Our starting design was a 65-residue minibinder that laid two helices and an N-terminal loop against its target, a halobacterial output domain-containing protein from Natrialbaceae.

Here was the target: MNKNKYRRRIEDGESATVAVTRAVARVSNTPSEELPTLYGSIPTNALDALVDRGDDVQIRFEYDGFDVEVTAEEVRLEKRH

And here was the binder: MEKKRKSTVKITEADFRSMLRSLEKIIEEFFRLLEEGGSEEELEEERERIIEYFRDMLEILRAAA

Folding the sequences together gives this model.
């Protein structure tokens, strides 16, 4: 398995937006407040709503040099060039 | 110079069909309530769930274009 992949569970009460930001902050060793706004990459209200209310929903997008995949259960990151 | 956000959202057909399946379940609940004589409040709430979910789907789809 490539070491450029990372997974993080989405915690109870944690929005998809927060989970993605925390994942990228962790992997990049960057405080979350220094990251680009997630809204610049994806409509965050829609992301949160679809993931929260959807059953078996999967959303993929690019953010801060990562390929991001979000489901109800987890965030996956893959670094790309 | 490009100042607009480029399309960073990537939706596969499978992704979109998963969203459609979730919407179908919400619609089925509305019609079940209607058939069973659900209260006006219950029907209104379910109708709003359909509208909100569909709006969010369209917003994501638009971001992918």
């Amino acid at each position: 398995m490539n070491k450029n992949k990372y997974r993080r569970r989405i915690e109870d009460g944690e929005s998809a937006t927060v989970a993605v930001t925390r994942a990228v902050a962790r992997v990049s060793n960057t405080p979350s407040e220094e990251l680009p706004t997630l809204y610049g990459s994806i409509p965050t209200n829609a992301l949160d709503a679809l993931v929260d209310r959807g059953d078996d929903v999967q959303i993929r997008f690019e953010y801060d040099g990562f390929d991001v995949e979000v489901t109800a259960e987890e965030v996956r990151l893959e670094k790309r060039h | 110079m490009e100042k607009k956000r480029k399309s960073t959202v990537k939706i596969t057909e499978a992704d979109f069909r998963s969203m459609l399946r979730s919407l179908e379940k919400i619609i089925e609940e509305f019609f079940r309530l209607l058939e069973e004589g659900g209260s006006e409040e219950e029907l209104e709430e379910e109708r709003e769930r359909i509208i909100e979910y569909f709006r969010d789907m369209l917003e994501i789809l638009r971001a992918a274009a």

Every structure and every change in binding was computed, and none was checked by measurement.

The binder's loop ran along a target strand, pairing backbones with R60 and E62 and setting its own V9 against target I42 and F61. From the first helix, D15 and K25 formed salt bridges with target R60 and D55. The second helix covered target I42, P43, A46 and L50, and reached R53. Each mutant was built on the best design so far, which I'll call the template.

According to the structural model, T8K/D56Q increased binding. K8 kept the backbone bond to target E62 and traded a hydrogen bond with S41 for packing. Q56 still lay on target A46 and L50, but also reached N45, A49 and the backbone of A46. Removing a charge from that nonpolar patch may have helped, though neither mutation was tested alone. This became the template.

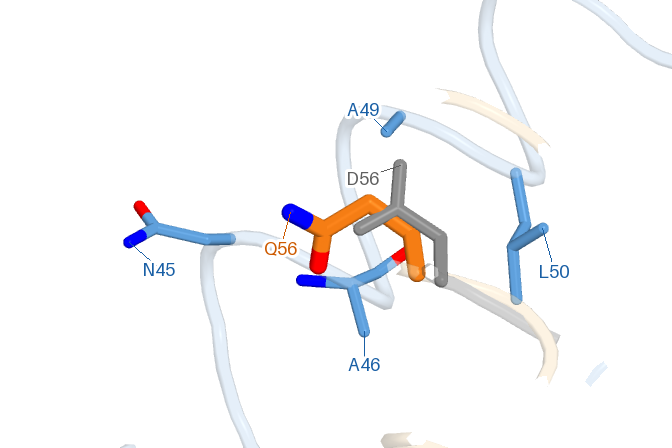
Here is D56Q, with the old side chain gray, the new one orange, and target N45, A46, A49 and L50 blue. Each close-up shows one of several predicted models, with close polar atoms joined by dashes; the text counts only contacts that most of the models share.

When Q56A was then made, predicted binding went up. Alanine gave up glutamine's extra contacts and kept just target A46 and L50, while binder S22 regained a hydrogen bond to target D55. A small nonpolar group apparently suited this patch, and A56 was carried forward.

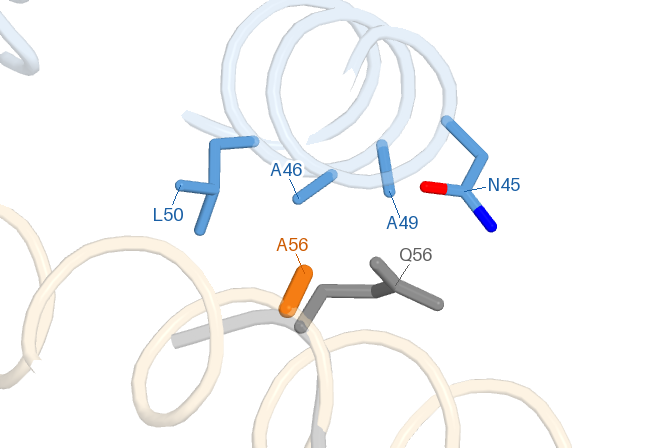
Q56A is shown with target N45, A46, A49 and L50.

As for A56W/E59W, it greatly weakened predicted affinity. Both original residues had touched target A46, and the mutant could not be placed reliably. Two indole rings probably crowded the target helix, although either might have sufficed. The template stood.

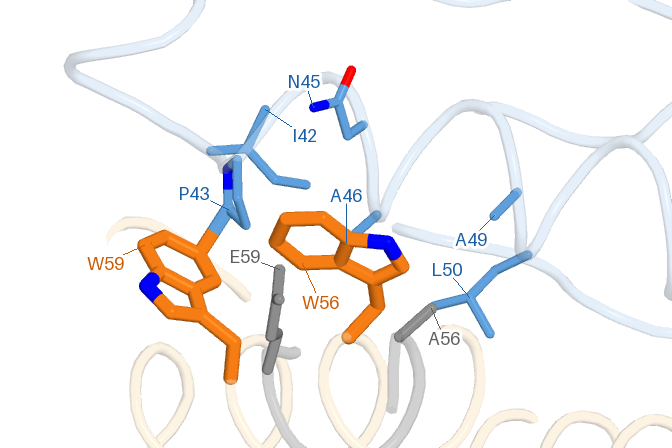
A56W/E59W appears beside target P43, A46 and L50.

Per the model, binding after K8R/D15N/S22P moved sharply downward. In the template, these positions had met target S41 and E62, Q58 and R60, and D55, respectively; the mutant had no dependable placement. Losing the charge that paired with R60, or putting proline in a helix, could each explain it. None was kept.

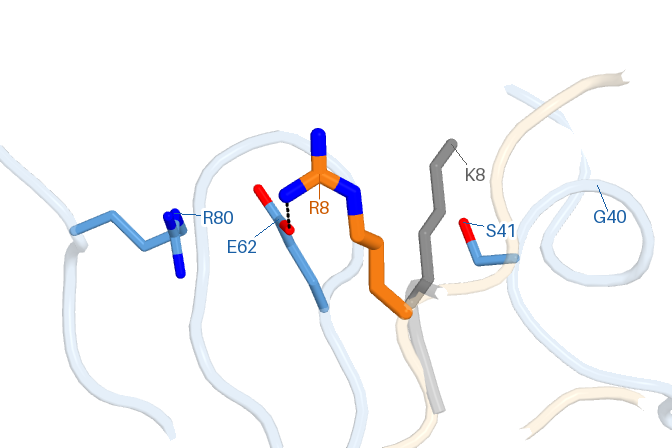
K8R is drawn with target S41, E62 and R80.

The R49I mutant was compared with the template, and its predicted binding was judged better. Binder R49 had held a positive charge beside target R53, itself positive. Isoleucine still leaned on R53, presumably without the repulsion, and binder S22 and Y53 gained contact with target G54. I49 joined the template.

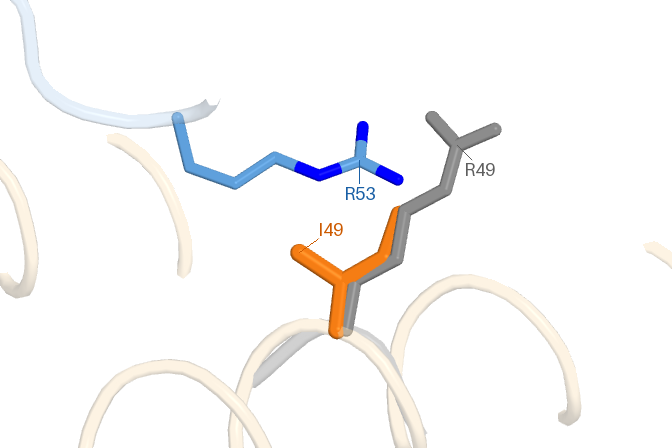
R49I is shown beside target R53.

Modeling suggested that, with V9W, the binder lost much of its affinity. Valine had rested on target I42, between two binder residues that paired with the target's strand. Tryptophan gave no trustworthy complex, probably because it was too large for that space, so V9 stayed.

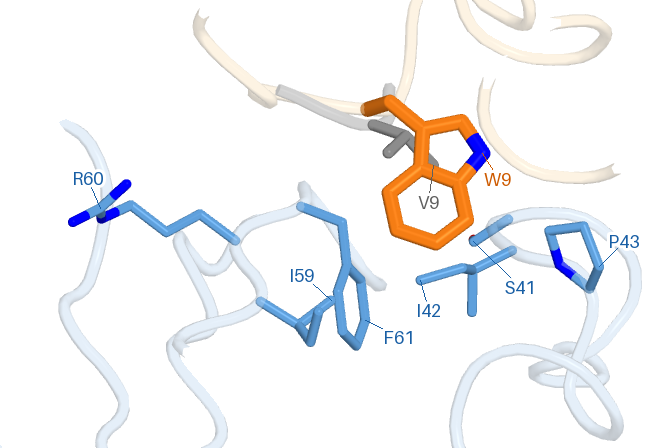
V9W appears among target I42, I59 and F61.

In the structural model, M57R greatly decreased binding. Methionine had only grazed target L50, yet with arginine no convincing arrangement emerged. That faint contact explained little; perhaps a charge was costly so near the nonpolar interface, or disturbed the binder's own core. M57 was retained.

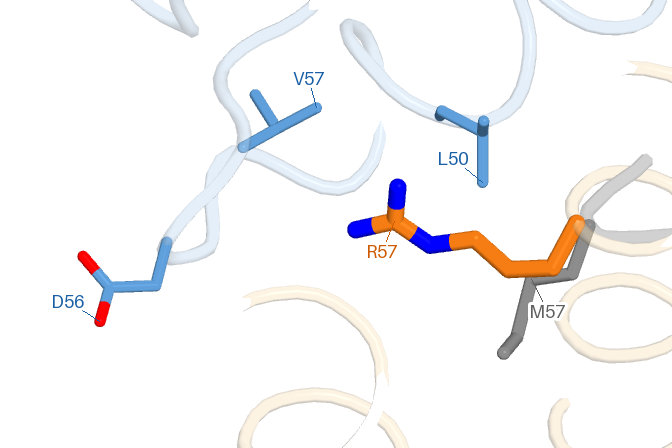
M57R is drawn with target L50, D56 and V57.

When K10L/I60T was made, predicted binding went far down. L10 preserved the backbone bond to target R60 but lost lysine's salt bridges to E62 and D67. The smaller, more polar T60 touched target L50 but no longer I42 or A46. Either loss could have mattered, and both mutations were dropped.

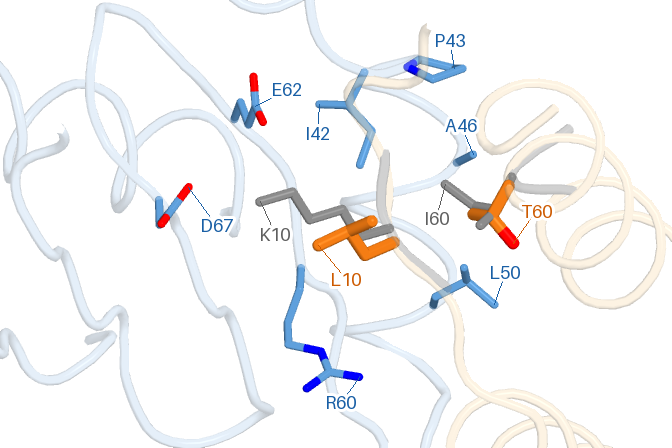
K10L/I60T is shown with target I42, A46, L50, E62 and D67.

As for K10R/S22N/I49V, it left predicted affinity about as it was. R10 maintained the salt bridges to target E62 and D67, N22 hydrogen-bonded to the target backbone at D56 instead of D55, and V49 still met target R53. Each replacement seemed to do its predecessor's job, and the template was unchanged.

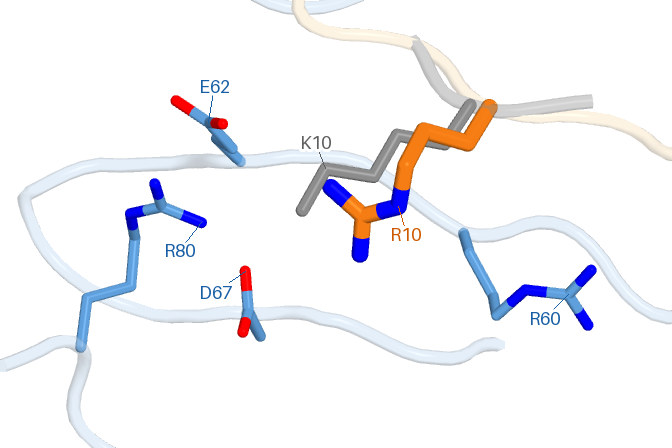
K10R appears with target R60, E62, D67 and R80.

Per the model, binding after E59R moved neither clearly up nor down. Glutamate had rested against target A46, whereas arginine hydrogen-bonded to target Y39. Tolerating a reversal suggested that charge mattered little here. E59 stayed.

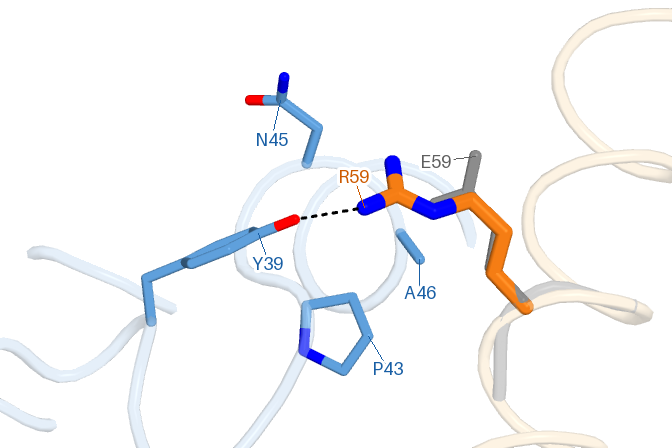
E59R is drawn near target Y39, P43 and A46.

Set against the template, the I49Y mutant was predicted to bind worse. Tyrosine kept the contact with target R53 and added a hydrogen bond to D52, while binder E46 gained a salt bridge with R53. Binder S22 did lose its contact with target G54, but the contacts hardly explained the result. I49 remained.

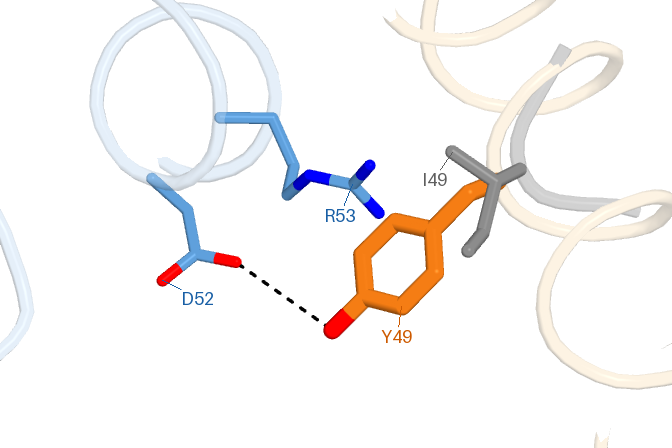
I49Y is shown with target D52 and R53.

Modeling indicated that V9Y cost the binder a great deal of affinity. Tyrosine reached beyond target I42 to I59 and F61, but neighboring binder K10 lost its backbone bond to target R60 and its salt bridge to E62. The ring probably pried the loop from the strand, which would fit the tryptophan result too. It was discarded.

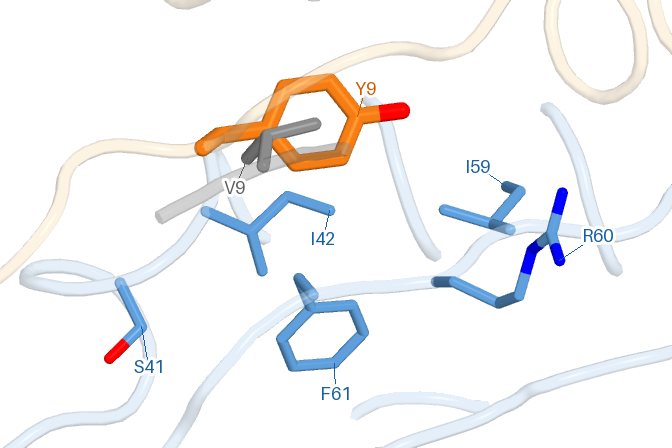
V9Y appears among target I42, I59, R60 and F61.

According to the structural model, D15E/K25R/Y53F increased binding. The longer E15 kept the salt bridge to target R60 and added a hydrogen bond to Q58. R25 kept the bridge to target D55, packed against it and bonded to the backbone of R53. Binder F53 covered target L50, R53 and G54 as tyrosine had, without the hydroxyl. Meanwhile, binder K10 lost its bridge to target E62. No single mutation could be credited, and all three entered the template.

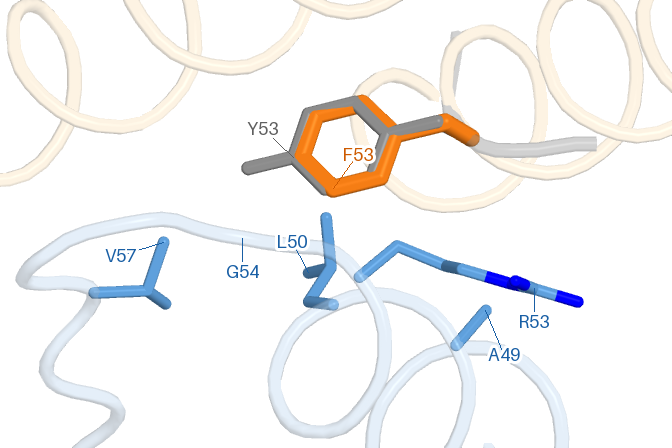
Y53F is drawn against target L50, R53 and G54.

When S18K/I26L was made, predicted binding essentially stayed put. Serine had merely brushed target D55 and D56, whereas lysine formed a salt bridge with D56. Position 26 skimmed target R53 before and after. Neither mutation was adopted.

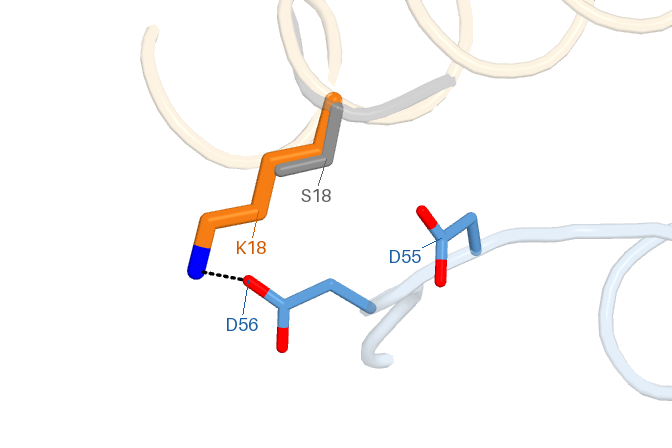
S18K is shown beside target D55 and D56.

As for I26L alone, it left predicted affinity roughly unchanged. Both isomers scarcely reached target R53, so there was probably little for a change of shape to alter. I26 stayed.

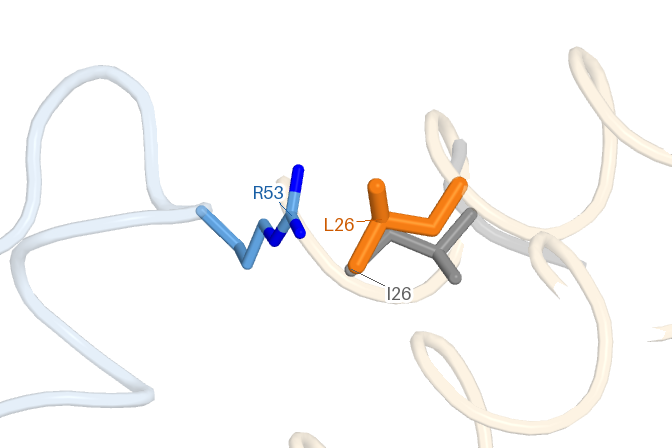
I26L appears near target R53.

Per the model, binding after E13R/S18K/E35R held about level. K18 again paired with target D56, while binder positions 13 and 35 made no lasting target contact with either charge. The template stood.

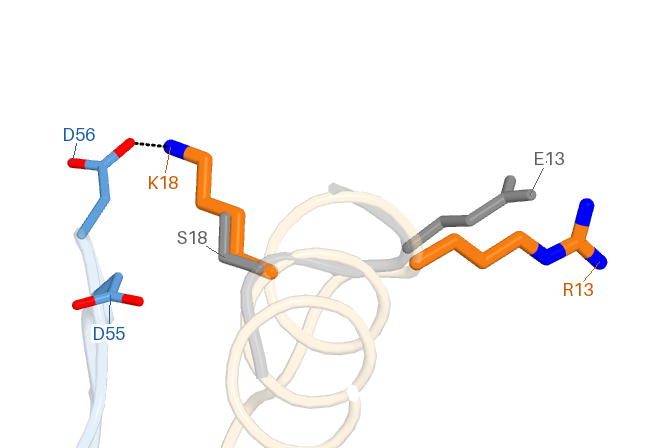
S18K and E13R are drawn with target D55 and D56.

Compared with the template, the S18K/E48D mutant was judged about equivalent in predicted binding. The bridge from K18 to target D56 reappeared, and neither acid at binder position 48 steadily engaged the target. This pair was also left behind.

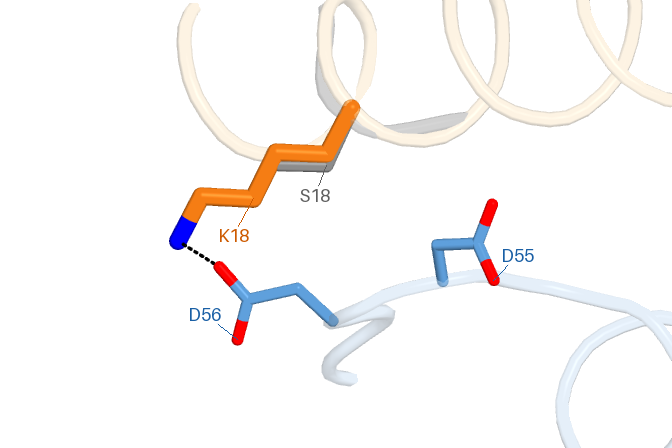
S18K appears with target D55 and D56.

Modeling suggested that, with S18K alone, the binder retained about the same affinity. Lysine lay against target D56, this time without a salt bridge, and was not kept. With or without that bridge it had brought no clear gain, perhaps because contact only repaid the cost of restraining a flexible, well-hydrated side chain.

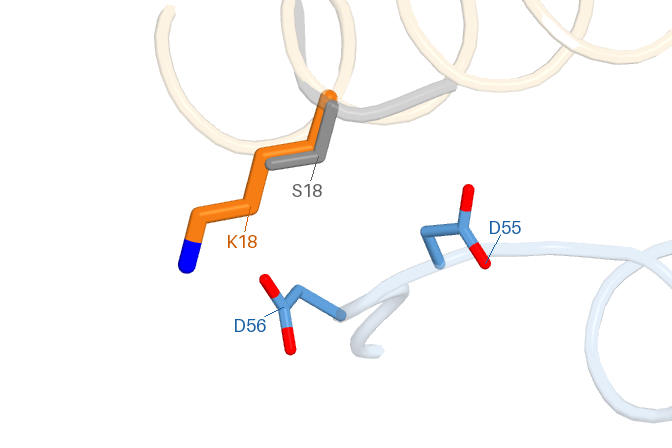
Here is S18K alongside target D55 and D56.

The best design therefore carried T8K/D15E/K25R/R49I/Y53F/D56A. Its interface was modeled with confidence, and it was predicted to bind far better than the start.

Its sequence was: MEKKRKSKVKITEAEFRSMLRSLERIIEEFFRLLEEGGSEEELEEEREIIIEFFRAMLEILRAAA

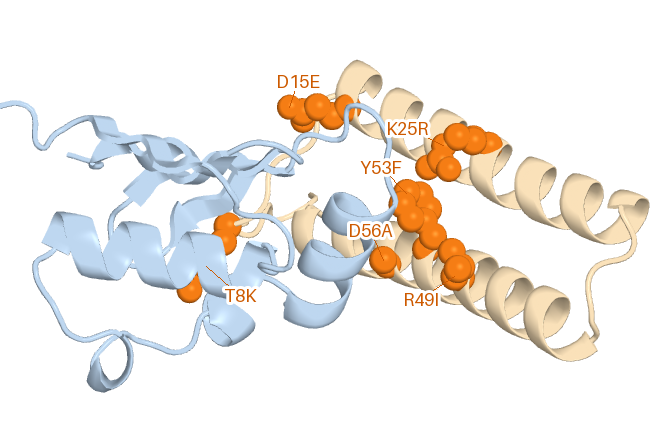
The whole final complex shows the target in pale blue, the binder in pale orange, and side chains changed from the start as orange spheres.

So what did this target want? In the binder's loop, the predictions favored backbone pairing from positions 8 and 10 to target E62 and R60, with a compact valine between them and lysine or arginine at 10. On the first helix, they favored an acid at 15 for target R60 and a base at 25 for target D55; the best design used glutamate and arginine, with M19 on target L50 and V57 and a small polar residue at 22. On the second helix, they favored a fitted nonpolar face: isoleucine or valine at 49 against target R53, and F53, a small A56 and I60 over the patch around target L50.

The predictions argued against aromatic bulk at binder position 9, arginine or tyrosine at 49, and arginine at 57. Less certainly, since these came in combinations, they disfavored tryptophans at 56 and 59, proline at 22, threonine at 60, and losing the charge at 10 or 15. Extra contacts alone were no guarantee of better predicted binding, least of all when they came at the expense of the loop's backbone pairing.